# Mutating a nanobody against a DUF2147 domain-containing protein

Target, a DUF2147 domain-containing protein from Sphingomonadales: MKHRLAFSLATLACLTMAATSAAAADKTVGVWRNPKNSVHVRSHPCGASMCGTVVWANDKAKADAARGGTDNLVGLQLFRSFTRDRHGNWRGKVFVPDINKTFSGTITVIDANTITGSGCLIGRVGCKSQTWTRIE

Starting binder, a nanobody (VHH): QVQLQESGGGLVQPGGSLRLSCAASGFTLGNYVDYWVRQAPEKGLEWVSTINNNGGTTYYKDSVKGRFTVSRDNAKNTLYLQMNSLKPEDAAQYYCATDIHEGGRLKYYRGQGTQVTVSS

Predicted structure:
Amino acid sequence: MKHRLAFSLATLACLTMAATSAAAADKTVGVWRNPKNSVHVRSHPCGASMCGTVVWANDKAKADAARGGTDNLVGLQLFRSFTRDRHGNWRGKVFVPDINKTFSGTITVIDANTITGSGCLIGRVGCKSQTWTRIE
Amino acid sequence: QVQLQESGGGLVQPGGSLRLSCAASGFTLGNYVDYWVRQAPEKGLEWVSTINNNGGTTYYKDSVKGRFTVSRDNAKNTLYLQMNSLKPEDAAQYYCATDIHEGGRLKYYRGQGTQVTVSS
């Protein structure tokens, strides 16, 4: 009984380490740029969720954010509380500083260097997506 | 040379407080994004807190909200983490980290860490 439990724990540790290593290849972790290359976001774990923090923005992106009421874009969390659903997509909140709005969004991993973020307006009349490219 | 050096760790009882410091050299805090992260034994790195470049916006992991406060003193080039109401689950090696973006390049720097032990 105790011997099987210890073996199971060791086996689980090996499996969990392998699963953790596969999750370290989690394709959402890294630094991503938007299509215009005006904002760079570091995606990082935030508890059991994934968050994205602006680590750089160009002057135009900063000015656009300021017009929307965001005075300091660098260091702001744009992607908030993203959790993986049963299909492997990430769902969470996206803050859009230019219009001072938070949307429910979905992040889909396309490949190792490419993710697509999407969200729809209320009523699902207009859906927009952006493809973000890994730079780290 | 960019360097980050943490201090202020130690042994504390549950419910106690510690103030961690992170002295930065080779760059100026307040132009970049600063983080506190931690690593408990047999766990991966865990994000704790973020402070934006002007110090006006802070973010916290849910389990530390209301207990931890990140701050920065730009004149001293030092980042702080005030930790109150410490719990055994807060015991970890604590690191400060900074994303530095200059010349179109992003570099992530993390210090060597300081140990926080919480025991009754």

The site combined target strands, carrying Val31, His40, Arg42, Val55 and Trp56, with a target loop spanning Asn72 to Gln77. The binder's CDR3 lay against the strands and its CDR2 against the loop. Binder Val33 in CDR1 touched both, while framework Trp47 met target His44 and Cys46.

All structures, and the outcomes judged at their interfaces, were computed rather than measured. Every mutation was in the binder, and numbering runs sequentially along each chain, not by an antibody scheme.

## CDR3 on the strands, CDR2 on the loop

Step 1 changed His101 to Thr in CDR3, where the histidine rested against target Trp56. The model predicted greatly impaired binding and could not place the variant reliably. Threonine probably could not replace the flat ring against the tryptophan.

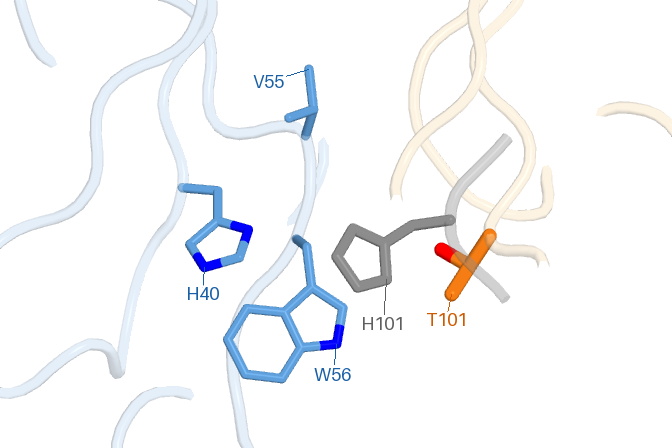
His101 to Thr overlaid on the earlier pose, with the old side chain gray, the new one orange, and target His40, Val55 and Trp56 blue. In every panel, a dashed line is a polar contact in that particular model; the text goes by what most predictions agree on, which may be fewer bonds.

Step 2 changed Asn52 to Phe in CDR2, at a contact with target Gly75. Once it was introduced, the predicted interaction weakened sharply, and no dependable pose emerged. A phenyl ring may have been too large so near the target backbone.

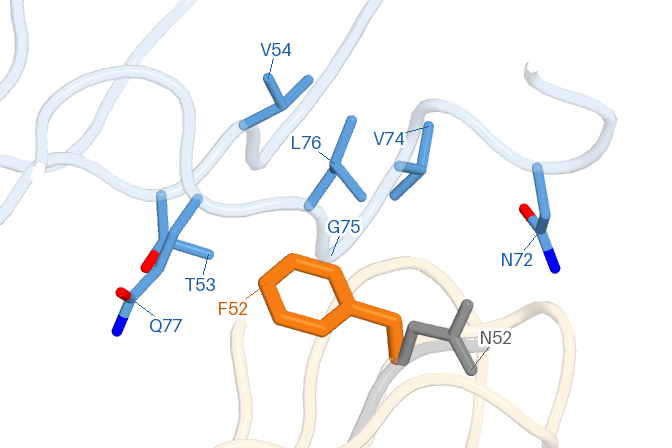
Asn52 to Phe on the earlier pose, near target Val74, Gly75 and Leu76.

Step 3 took Asn54, which touched and hydrogen-bonded to target Asn72, to Phe. This variant was predicted to bind far worse. Its placement was uncertain, and a rigid, nonpolar ring plausibly made a poor neighbour for the target's amide.

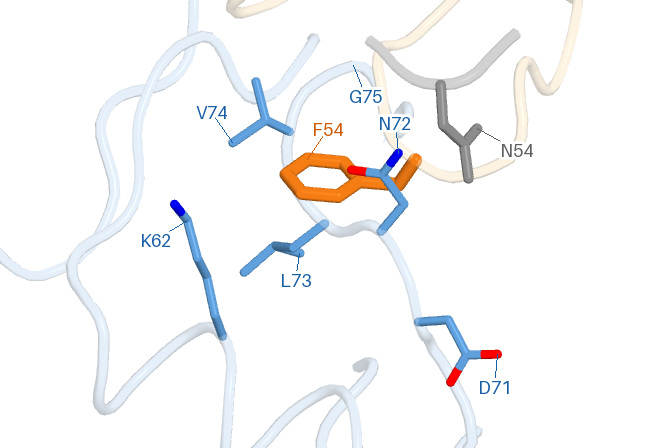
Asn54 to Phe on the earlier pose, near target Asp71, Asn72 and Val74.

Step 4 changed Tyr108, which lay against target Arg42, to Thr. The computed interface ranked far below that of the current lead, with no trustworthy pose. Aromatic rings pair well with arginine's flat, charged end, and that pairing was probably missed.

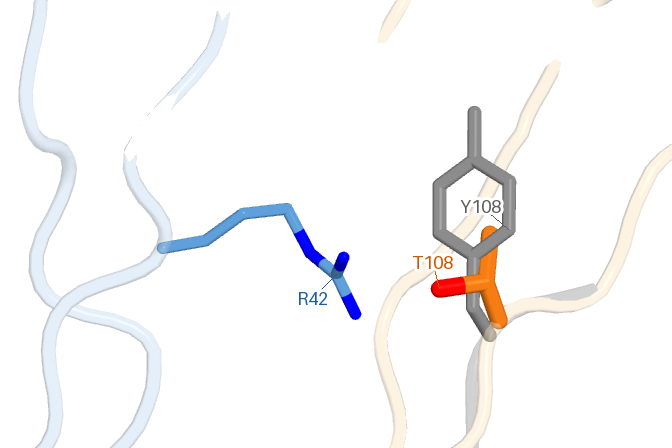
Tyr108 to Thr on the earlier pose, beside target Arg42.

Step 5 changed Asn52 to Ile, again at the contact with target Gly75. The modelled interface was less stable, and the binder had no settled position. Taken with phenylalanine, this suggested that the spot suited a small polar residue over a hydrophobic one.

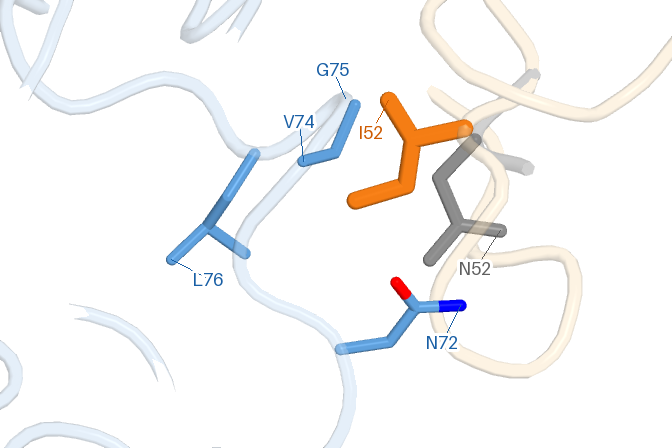
Asn52 to Ile on the earlier pose, near target Asn72, Val74, Gly75 and Leu76.

Step 6 changed Asn54 to Arg, replacing a hydrogen-bond partner of target Asn72. The model indicated essentially unaltered binding, so the starting design remained the current lead. Arginine still touched Asn72 without the bond, suggesting that phenylalanine's trouble had been its shape or nonpolar character.

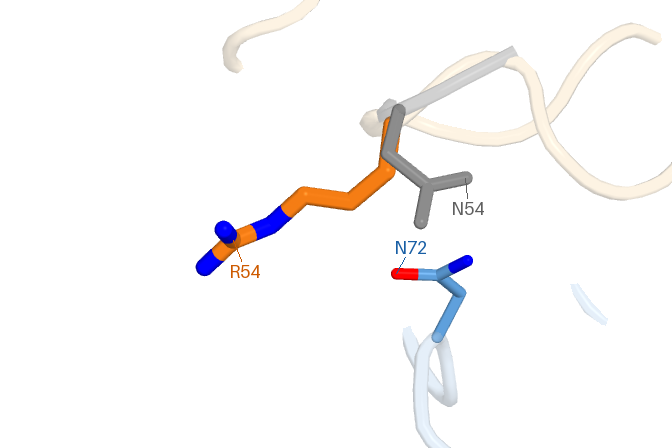
Asn54 to Arg beside target Asn72, with the old binder laid onto the new pose.

Step 7 changed His101 to Val, opposite target Trp56. With this mutation the predicted interaction weakened greatly, and no reliable pose was found. Like the similarly shaped threonine, valine seemed a poor substitute for a ring.

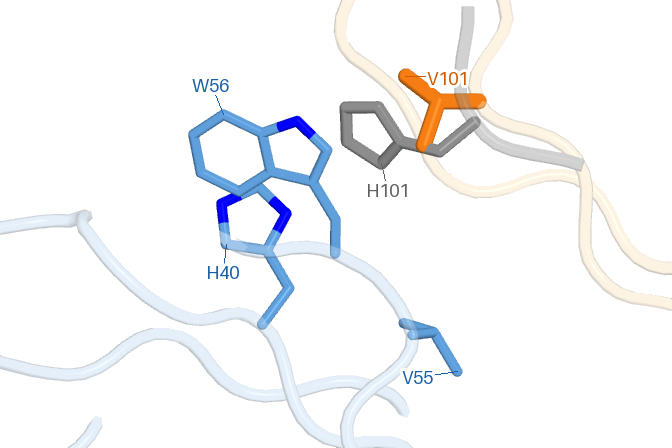
His101 to Val on the earlier pose, near target His40, Val55 and Trp56.

Step 8 changed Glu102, a CDR3 residue without a consistent target contact, to Arg. The variant was predicted to bind better and became the current lead. Arginine had no regular partner either, so contacts did not explain the gain, though the charge reversal may have acted at a distance.

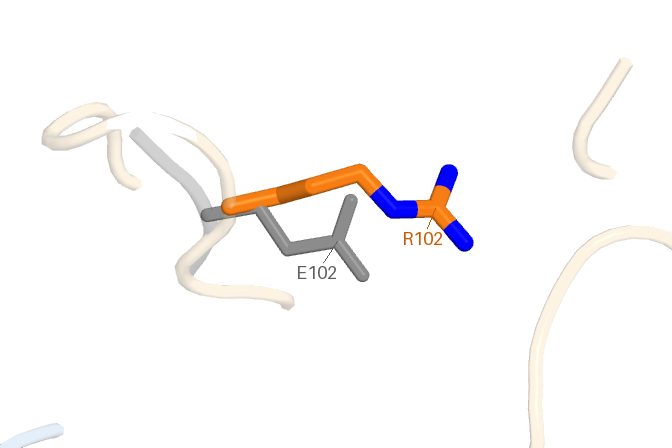
Glu102 to Arg, with no target residue close enough to draw.

## The target loop, CDR1 and the Trp56 contact

Step 9 repeated Asn52 to Phe at the contact with target Gly75, now with Arg102 in the binder. Its computed interface fell far short of the current lead's. The pose was again unresolved, consistent with crowding that a CDR3 mutation would not relieve.

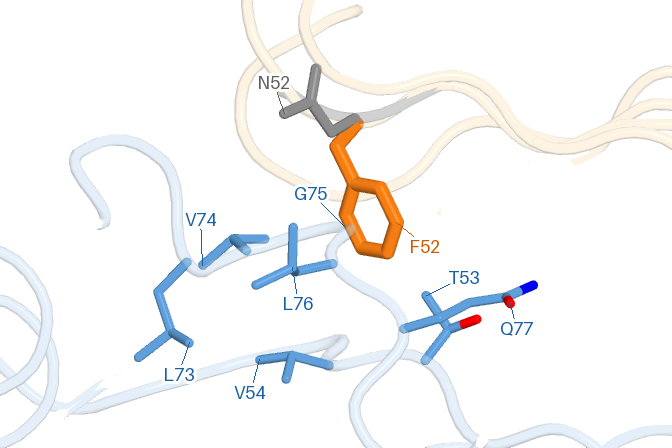
Asn52 to Phe on the earlier pose, near target Leu73, Val74, Gly75 and Leu76.

Step 10 changed Tyr59 to Trp in CDR2. The tyrosine lay against target Leu76 and Gln77 and hydrogen-bonded to the Gln77 backbone. The modelled interface was much less stable afterwards, with no convincing pose. The larger ring probably could not reproduce both the fit and the bond.

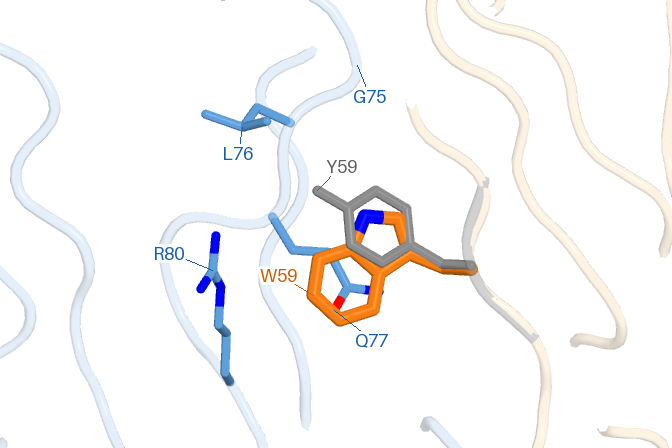
Tyr59 to Trp on the earlier pose, near target Leu76, Gln77 and Arg80.

Step 11 changed Asp34 to Asn in CDR1, where the aspartate made no lasting target contact. The model reported improved binding, and the mutation was kept. Asparagine gained no contact, and binder Val33 lost its touch on target Val74, leaving the result unexplained by contacts. Removing a negative charge may have helped.

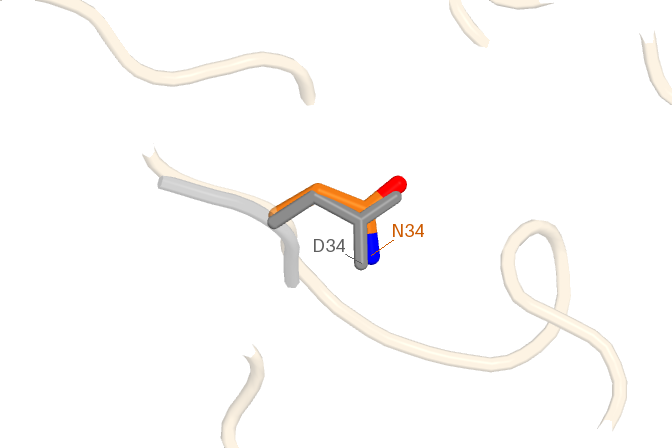
Asp34 to Asn, with no target residue within drawing distance.

Step 12 changed Asn53, whose backbone hydrogen-bonded to that of target Val74, to Leu. The computed interaction then weakened severely. Leucine touched Val74, but the bond disappeared, as did the packing of binder Thr57 on target Leu76 and binder Asp99 on target Arg42. Asparagine may have supported a CDR2 shape that seated the wider interface.

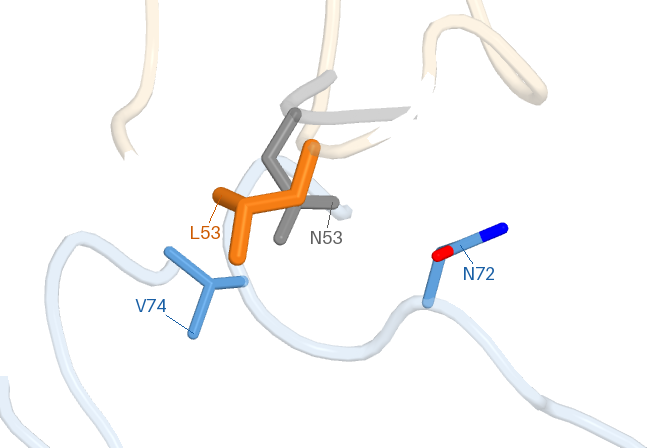
Asn53 to Leu beside target Asn72 and Val74.

Step 13 repeated His101 to Val, in a lead whose histidine both touched and hydrogen-bonded to target Trp56. This variant was expected to bind far worse and could not be positioned with confidence. Valine offered neither a ring nor a polar group, a likely reason for the loss.

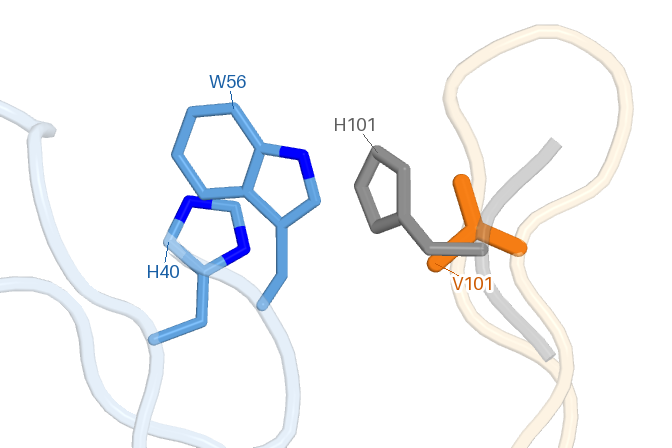
His101 to Val beside target His40 and Trp56.

Step 14 changed Tyr59 to Asp, at the contact with target Leu76 and Gln77. The predicted interface ranked far behind the current lead's, and its geometry was uncertain. With both a larger aromatic and a short acid disfavored, tyrosine's particular reach and hydroxyl appeared to matter.

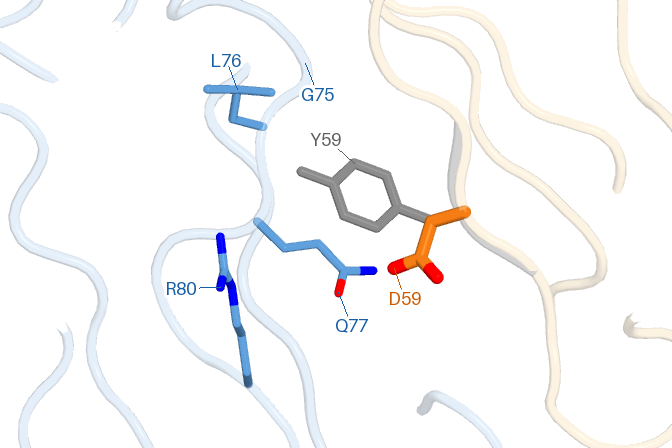
Tyr59 to Asp on the earlier pose, near target Leu76, Gln77 and Arg80.

Step 15 changed Leu29, a CDR1 residue with no persistent target contact, to Phe. The modelled interface was more stable, and this variant became the current lead. Phenylalanine also lacked a target partner, but binder Asn52 gained contact with target Leu76, while binder Asn54 lost its hydrogen bond to target Asn72. The ring may have adjusted CDR2 through packing within the nanobody.

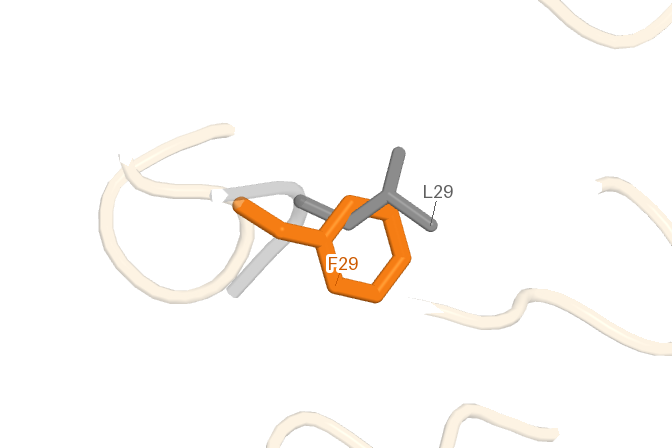
Leu29 to Phe, with no target residue near enough to show.

## CDR3 around target Arg42 and Val55

Step 16 changed Tyr108 to Ser, removing the ring that lay on target Arg42. The model predicted impaired binding, so tyrosine stayed. Serine hydrogen-bonded to Arg42 and the binder shifted position. Together with threonine, this suggested that a hydroxyl could not stand in for the aromatic face.

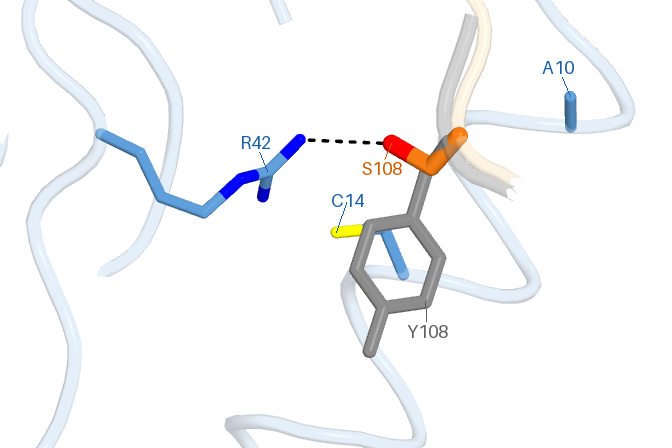
Tyr108 to Ser near target Ala10, Cys14 and Arg42, with the old binder laid onto the new pose.

Step 17 changed Leu106, which sat against target Val31 and Val55, to Ile. Once it was introduced, the predicted interaction strengthened, and the mutation was carried forward. Isoleucine kept both contacts and added target His40, while binder Asn53 gained packing on target Val74. Branching nearer the backbone probably fitted this largely hydrophobic patch better.

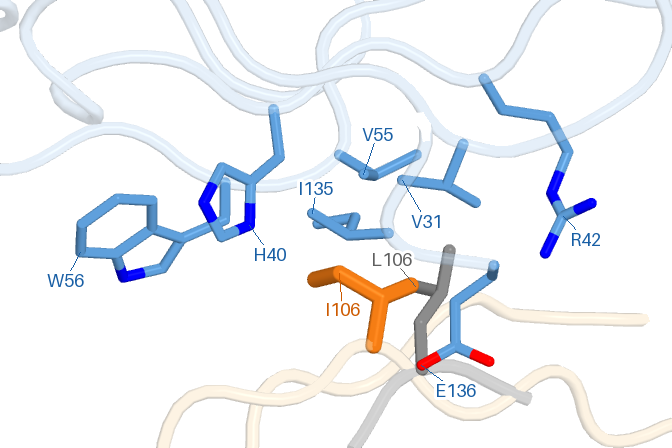
Leu106 to Ile among target Val31, His40, Arg42 and Val55.

## The whole interface

The best design carried Leu29 to Phe, Asp34 to Asn, Glu102 to Arg and Leu106 to Ile. It ranked far above the start, with a confidently predicted interface.

Its sequence: QVQLQESGGGLVQPGGSLRLSCAASGFTFGNYVNYWVRQAPEKGLEWVSTINNNGGTTYYKDSVKGRFTVSRDNAKNTLYLQMNSLKPEDAAQYYCATDIHRGGRIKYYRGQGTQVTVSS

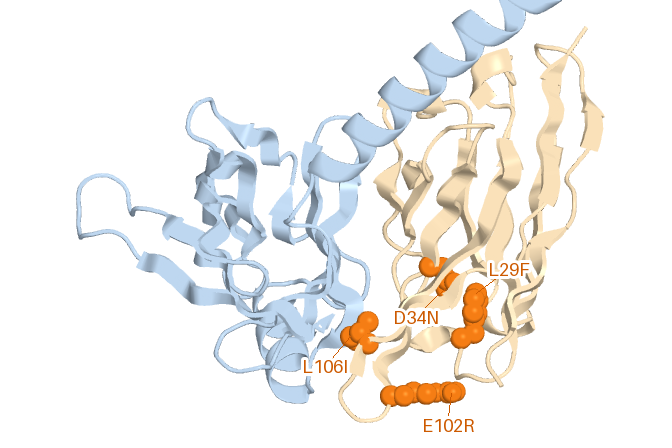
The final complex, with the target pale blue, the binder pale orange and the side chains that differ from the start as orange spheres.

Along the target loop, the predictions favored a small polar residue at binder position 52, asparagine at 53, and tyrosine at 59 to cover target Leu76 and bond to the Gln77 backbone. Binder position 54 accepted either polar residue, asparagine or arginine.

On the strands, they favored binder His101 against target Trp56, the ring of binder Tyr108 against target Arg42, and isoleucine at binder position 106 on target Val31, His40 and Val55. The final model also held salt bridges from binder Asp99 to target Arg42 and binder Arg105 to target Glu136, plus packing by binder Val33 and Trp47, though none of these was varied.

Away from direct contact, the predictions preferred phenylalanine at binder position 29 and replacing the acids at 34 and 102 with asparagine and arginine. They argued against bulky hydrophobic residues at 52 to 54, tryptophan or aspartate at 59, and short side chains in place of the rings at 101 and 108.